Side-chain preferences of a nanobody designed against an Alicyclobacillus dehydratase

The target is 4a-hydroxytetrahydrobiopterin dehydratase from Alicyclobacillus, and the sequence used may be one domain of the protein. The site comprises its N-terminal tail, the helix that follows, and a second helix near the C-terminus. All structures and effects on binding described here come from computational prediction, not from experiment.

Target sequence: MDTPVIEEVLQEWLQEHRDWSRQDKRIRKRFRFKTFPESIQFVNQVAEIAEEHNHHPFIQIDFRVVTLELTSWHARGITVLDLQLADKYDALVED

Starting nanobody sequence: EVQLVESGGGVVQPGGSLRLSCVASRINVRDYVMAWYRQTPGNQRDWLATIFDSGSTYYADSVKGRFTVSRDNAKNTVYLQMNSLRPEDTALYYCRDLTENYWGQGTLVTVSS

Predicted starting complex, target first:
Amino acid sequence: MDTPVIEEVLQEWLQEHRDWSRQDKRIRKRFRFKTFPESIQFVNQVAEIAEEHNHHPFIQIDFRVVTLELTSWHARGITVLDLQLADKYDALVED
Amino acid sequence: EVQLVESGGGVVQPGGSLRLSCVASRINVRDYVMAWYRQTPGNQRDWLATIFDSGSTYYADSVKGRFTVSRDNAKNTVYLQMNSLRPEDTALYYCRDLTENYWGQGTLVTVSS
């Protein structure tokens, strides 16, 4: 991944993923859980996906709230890989 | 290395339909973000549609409602269904792998009366 995503794609993606927000060159989402162990389990699942793709989010754990931020350093922006991974992280908590 | 082979281009009358195919090798389209572009002589390649591995699809305003991108993971193929074709849709159509940035060789679509 060596170029930022087409802006129109990013904007439509964000409209379809309202829980994700954009701050400059990053996208972020807060995930809330009923218990602390559930939040840690989620983080471990995120870590497995991140290792598989060799692309790692910023992860912040505030008790039962996990904040993920994604960007591609080498592309200096948000890439299709960031959006692909965001979809995979959403899938971890969807019914 | 990744290879993308487009097919299905041809000559069609205005208002007609065509379905383009892009067969991939060395990658599984189910795991990749794939896109369609087109190019007229003397111009840059224009983005048309993108399909994510999640199945989400996105379209340029110029083709929204007329073109549909889809895939068949079993055949490792991405499709572009083009309906209500217009003469201005005449172009060389390219499949592109946005994940590893590979292009196909293109397939020609001519819309003329």
């Amino acid at each position: 991944m060596d170029t930022p995503v087409i802006e129109e794609v990013l904007q439509e993606w964000l409209q379809e993923h309202r829980d994700w927000s954009r701050q400059d060159k990053r996208i972020r989402k807060r995930f809330r859980f009923k218990t602390f162990p559930e939040s840690i389990q989620f983080v471990n699942q995120v870590a497995e996906i991140a290792e598989e793709h060799n692309h790692h989010p910023f992860i912040q754990i505030d008790f039962r709230v996990v904040t993920l931020e994604l960007t591609s350093w080498h592309a200096r922006g948000i890439t299709v890989l960031d959006l692909q991974l965001a979809d995979k992280y959403d899938a971890l908590v969807e019914d | 290395e990744v290879q993308l082979v487009e097919s299905g281009g041809g000559v069609v009358q205005p208002g007609g339909s065509l379905r383009l195919s892009c067969v991939a090798s060395r990658i599984n389209v189910r795991d990749y973000v794939m896109a369609w572009y087109r190019q007229t002589p003397g111009n840059q390649r224009d983005w048309l549609a993108t399909i994510f591995d999640s199945g989400s699809t996105y379209y340029a305003d110029s083709v929204k409602g007329r073109f549909t991108v889809s895939r068949d993971n079993a055949k490792n193929t991405v499709y572009l269904q083009m309906n209500s074709l217009r003469p201005e849709d005449t172009a060389l159509y390219y499949c592109r792998d946005l994940t590893e940035n590979y292009w196909g060789q293109g397939t020609l679509v001519t819309v003329s009366s």

Both chains are numbered sequentially, with no antibody numbering scheme. In the starting model, the binder's W47 and Y58 lie along the target's first helix, V33, D53 and L98 meet the second, and F52 spans the two. Each variant is made from the best design so far and compared with it.

The first variant combines Y32H in CDR1 with N101E in CDR3. The original tyrosine only grazes target Q84, and the asparagine grazes target D2. The pair outperforms the starting design in silico and is carried forward. H32 remains marginal, whereas E101 rests against target M1. This contact with the tail may explain the gain, although the two substitutions are not tested separately.

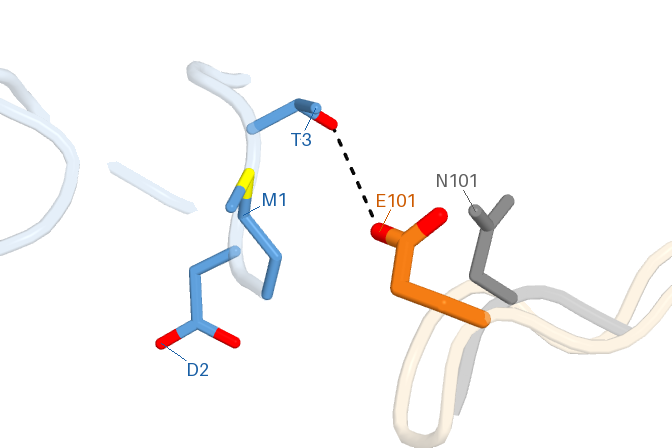
N101E is shown near target M1, D2 and T3, with the old side chain gray, the new one orange and target residues blue. In every panel, a dashed line is a polar contact in that particular model; the text counts only contacts that most of the models share.

L98E and E101Y together alter CDR3, where the leucine lies against target V80 and the glutamate against target M1. Predicted binding is greatly improved, and both are retained. E98 still meets V80, while Y101 covers M1 and D2 and hydrogen-bonds to the backbone of target T3. The binder's W47 also gains contact with target E8. An aromatic ring with a hydroxyl plausibly suits the tail better than a carboxylate beside the acidic D2, but the result belongs to the pair.

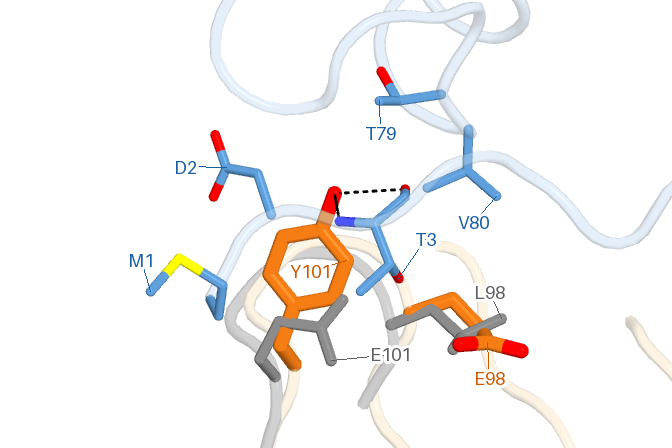
E101Y and L98E are shown with target M1, D2, T3, T79 and V80.

Y59F removes the hydroxyl from a CDR2 tyrosine that scarcely reaches target E12. Predicted binding is essentially unchanged, and the tyrosine stays. The phenylalanine is equally peripheral, suggesting that the hydroxyl contributes little.

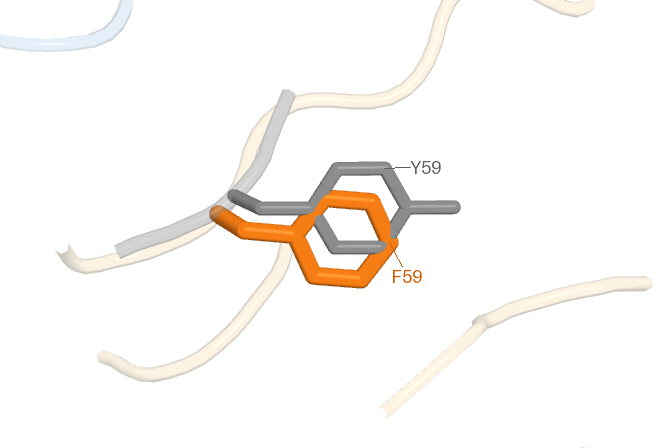
Y59F is shown with no target residue close enough to be drawn.

R96T shortens a CDR3 arginine that brushes target T3. The variant underperforms in silico and is set aside. Threonine makes no stable contact with the target. The lost contact is too light to explain much, so the arginine may also support the loop or offer a favorable charge near the acidic tail.

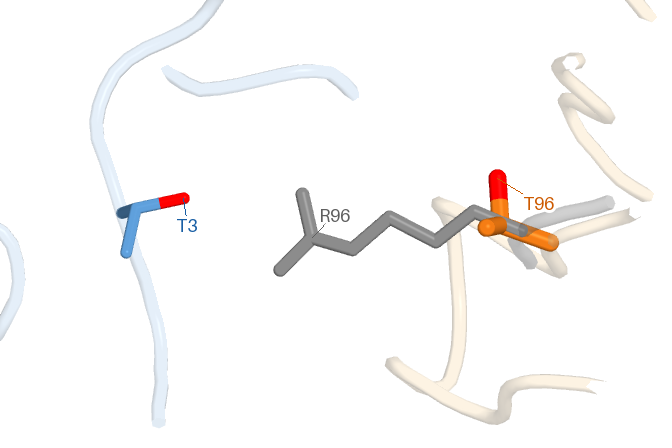
R96T is shown beside target T3.

In CDR2, F52S replaces a ring that sits against target V9, L83 and Q84. This substitution is predicted to diminish binding sharply and is rejected. The model cannot place the variant reliably on the target. A small polar side chain probably leaves the hydrophobic patch between the helices uncovered.

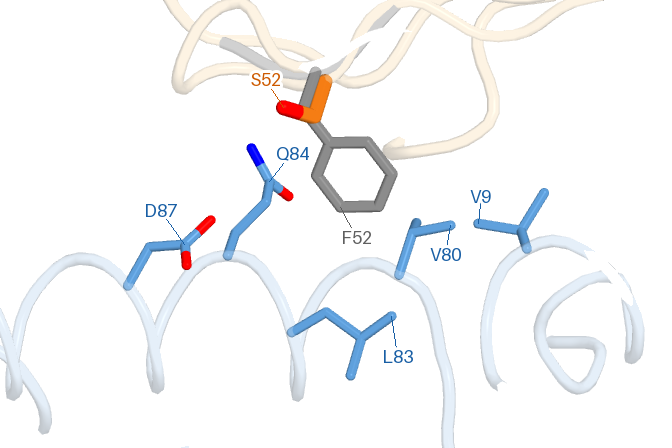
F52S is laid onto the earlier design's pose, with target V9, V80, L83, Q84 and D87.

S56M lengthens a CDR2 residue in marginal contact with target E16. The variant performs about equally in silico, so serine is kept. Methionine also only skims E16, and the binder's Y58 ceases to lie against that glutamate. The extra length apparently finds nothing useful to cover.

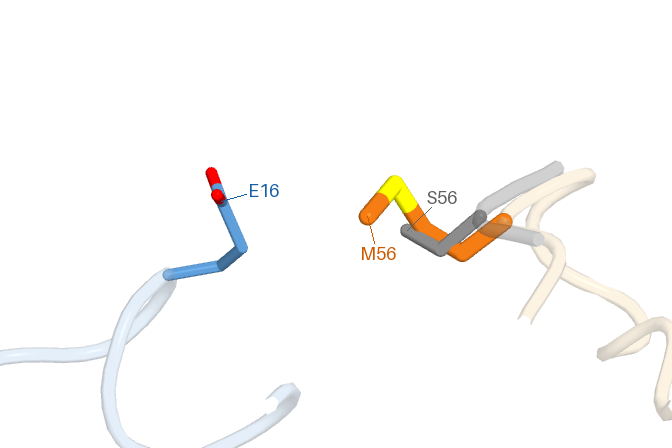
S56M is shown beside target E16.

The next variant pairs E98L with Y101H. The glutamate contacts target V80, and the tyrosine contacts target M1, D2 and the backbone of T3. It is expected to be a much weaker binder and is discarded. L98 still meets V80 and H101 still covers M1 and D2, but the hydrogen bond to T3 disappears, as does the contact of binder W47 with target E8. Histidine may be too short to make that bond, although the return to leucine could also contribute.

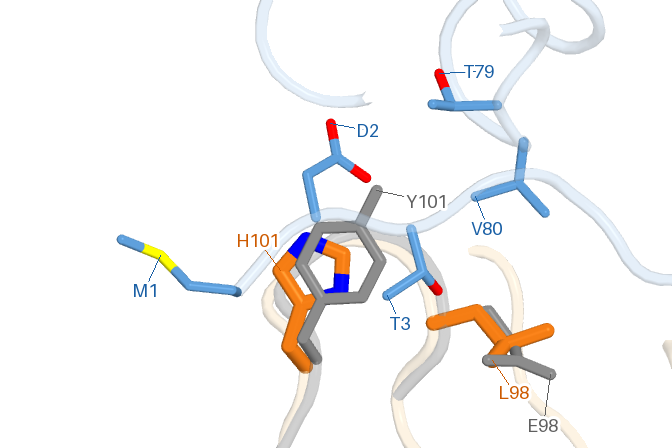
Y101H and E98L are shown with target M1, D2, T3, T79 and V80.

T99H changes a CDR3 threonine that hydrogen-bonds to target Q84. Predicted binding is reduced, and histidine is not adopted. The ring brushes target M1, D2, V80, L81 and Q84 without settling on any. Binder Y58 loses its contact with target V9 and its hydrogen bond to E16, and binder Y101 leaves target D2. A polar ring seems to fit poorly here and to disturb other contacts.

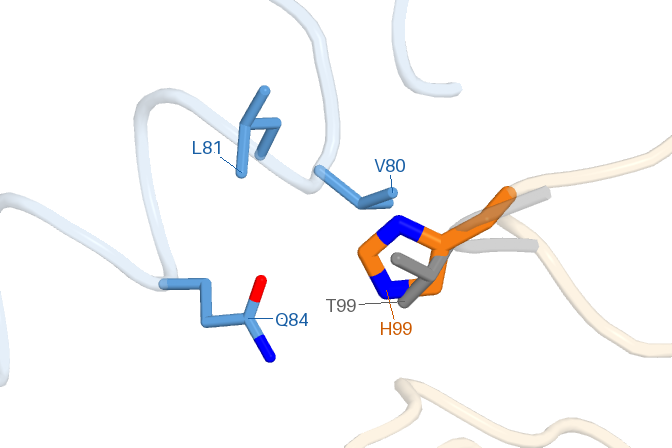
T99H is shown with target V80, L81 and Q84.

T99L replaces the same threonine, the partner of target Q84, with an aliphatic residue. It is predicted to boost binding and becomes the best design so far. Leucine gives up the hydrogen bond and nestles against target V80 and L81. Binder Y37 gains target I6 and binder F52 gains V80, while F52 and Y58 both leave target V9 and Y58 loses its bond to E16. Covering the two hydrophobic residues appears to outweigh these losses.

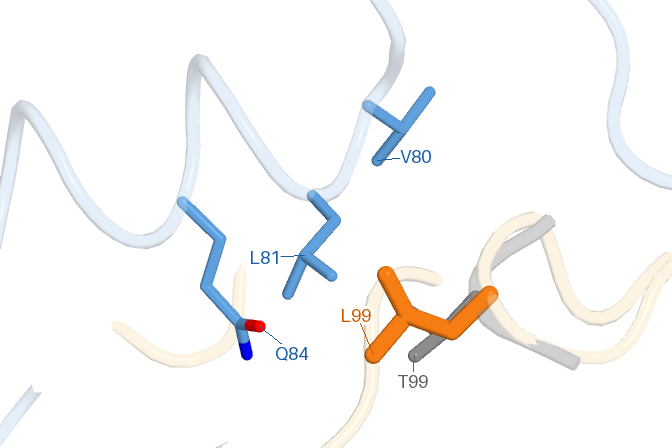
T99L is shown with target V80, L81 and Q84.

Y58F concerns a CDR2 ring lying across target E12, W13 and E16. There is no appreciable change in predicted binding, and tyrosine remains. Phenylalanine touches the same residues, which suggests that the ring matters more than the hydroxyl in this design.

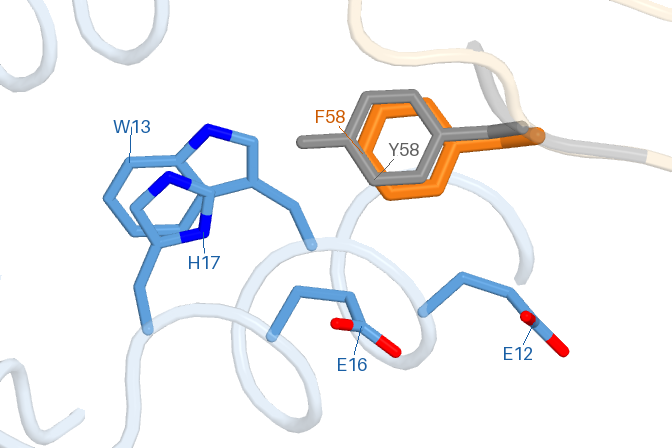
Y58F is shown with target E12, W13, E16 and H17.

D31Y enlarges a CDR1 residue whose backbone hydrogen-bonds to target Q84. The variant is expected to bind about as well and is not taken forward. The bond persists with tyrosine, as is reasonable for a main-chain interaction.

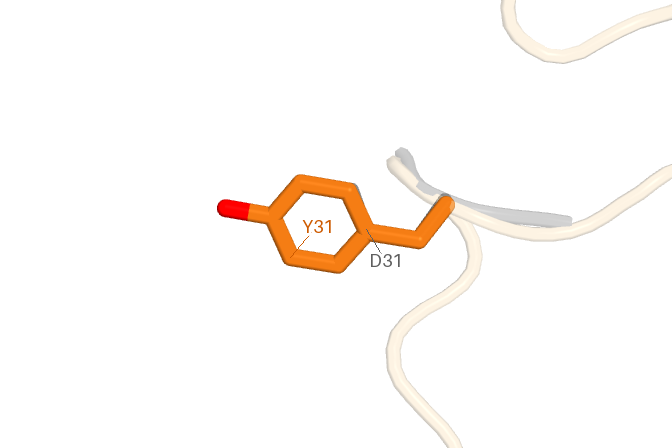
D31Y is shown with no target residue near enough to be drawn.

V33G removes a CDR1 side chain that rests on target V80 and Q84. The variant outperforms the best design so far in silico and takes its place. The backbones of binder G33 and D53 now hydrogen-bond to Q84, while that of D31 no longer does. Binder F52 and Y58 regain target V9, although Y37 leaves target I6 and Y58 no longer lies against E16. Removing the valine probably gives Q84 room to reach the binder's main chain.

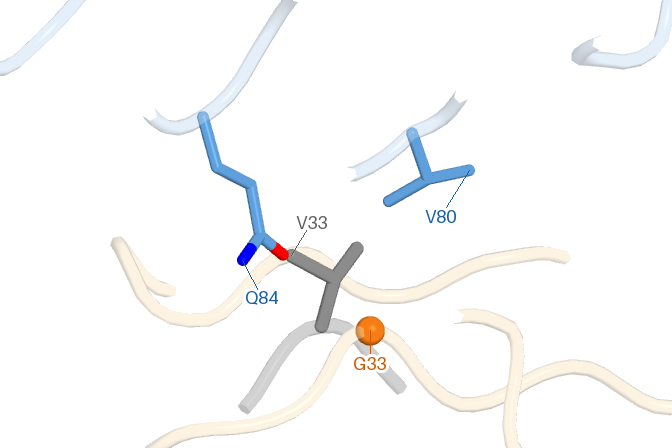
V33G is shown with target V80 and Q84.

R96S alters the CDR3 arginine, which by now hydrogen-bonds to target T3. Predicted binding is greatly reduced, and arginine is retained. No dependable binding arrangement emerges for the variant. As with threonine, a short neutral side chain presumably lacks the reach or charge needed here.

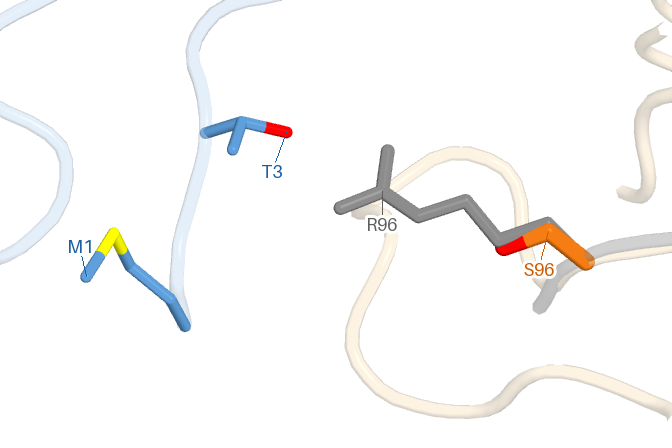
R96S is laid onto the earlier design's pose, with target M1 and T3.

L99Y substitutes an aromatic residue for the leucine on target V80 and L81. The result is expected to be a weaker binder, so leucine stays. Tyrosine keeps L81 and hydrogen-bonds to target Q84 but loses V80, and binder W47 loses target E8. Taken with threonine and histidine, this suggests that covering both hydrophobic residues is worth more than a polar contact.

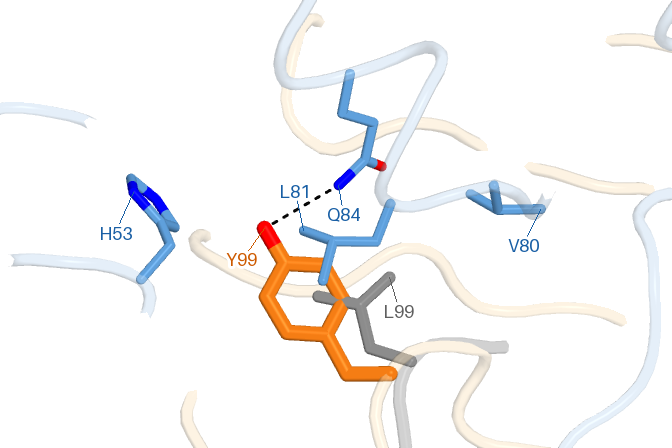
L99Y is shown with target H53, V80, L81 and Q84.

Y101D changes the tyrosine that lies along target M1, D2 and T3 and bonds to the T3 backbone. It underperforms in silico by a wide margin and is dropped. The variant's position on the target is uncertain. Aspartate lacks the ring's surface and reach, and it may be repelled by D2. Because the substitution is made alone, it supports an important role for Y101 itself.

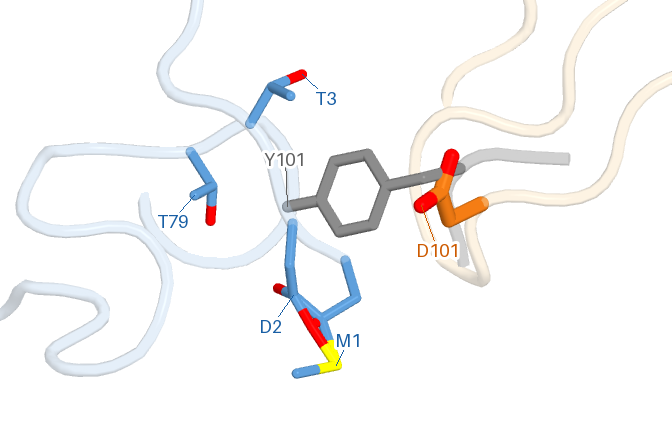
Y101D is shown with target M1, D2, T3 and T79.

D53L replaces a CDR2 aspartate that lies against target Q84, hydrogen-bonds to it through side chain and backbone, and forms a salt bridge with target K88. The substitution is predicted to diminish binding greatly and is not kept. The model finds no convincing placement for the complex. Leucine is similar in shape but offers neither charge nor side-chain hydrogen bonding, which probably explains the loss.

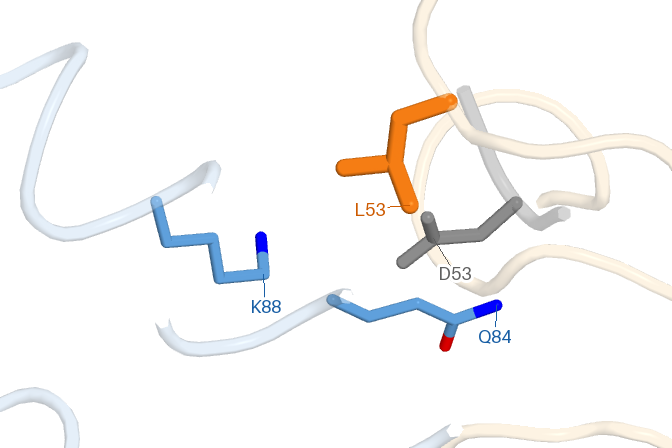
D53L is shown with target Q84 and K88.

L99G and Y101D jointly replace the leucine on target V80 and L81 and the tyrosine on the target's tail. Predicted binding is severely reduced, and neither is adopted. G99 merely grazes target M1 and D2, D101 retains only M1, and binder D53 loses its side-chain hydrogen bond to target Q84. Y101D alone already causes a large predicted loss, so the cost of glycine cannot be separated.

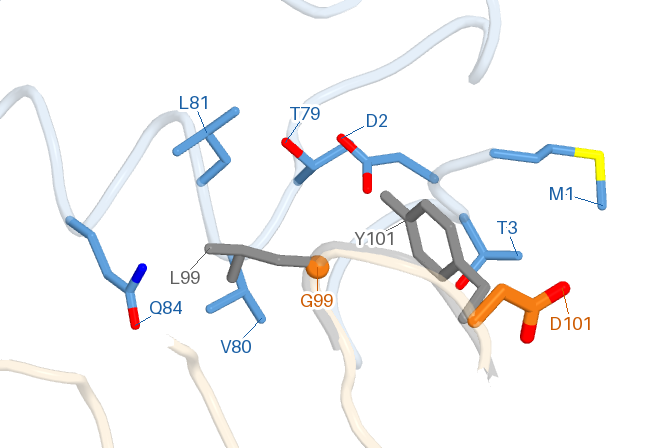
Y101D and L99G are shown with target M1, D2, T3, T79, V80, L81 and Q84.

The best design overall is the V33G variant, which differs from the start by Y32H, V33G, L98E, T99L and N101Y. It far outperforms the starting nanobody in silico, and its interface is predicted with confidence.

Final nanobody sequence: EVQLVESGGGVVQPGGSLRLSCVASRINVRDHGMAWYRQTPGNQRDWLATIFDSGSTYYADSVKGRFTVSRDNAKNTVYLQMNSLRPEDTALYYCRDELEYYWGQGTLVTVSS

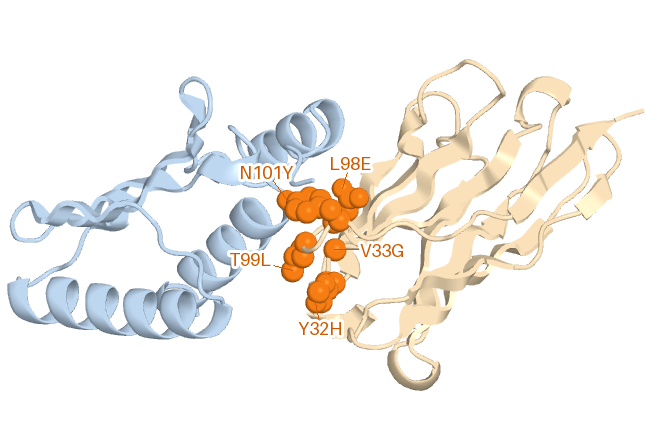
The final complex is shown with the target pale blue, the binder pale orange and the side chains that differ from the start as orange spheres.

For this target, the predictions favor hydrophobic cover on the helices combined with specific polar anchors. On the second helix, they favor the binder's aromatic F52 over target V80, L83 and Q84, reaching across to V9, and its aliphatic L99 on target V80 and L81. Binder D53 supplies an acidic partner for target Q84 and K88, and G33 leaves room for backbone bonding to Q84. At the target's tail, they favor binder Y101 along M1 to T3 and the long, basic R96 at T3. Binder W47 and a ring at position 58 cover the first helix, although W47 is never varied, and E98 meets target V80 without its contribution being isolated. The substitutions tried at binder positions 31, 56 and 59 make little difference. The predictions disfavor small polar residues at binder positions 52 and 96, leucine in place of the acid at 53, polar rings at 99, and aspartate at 101.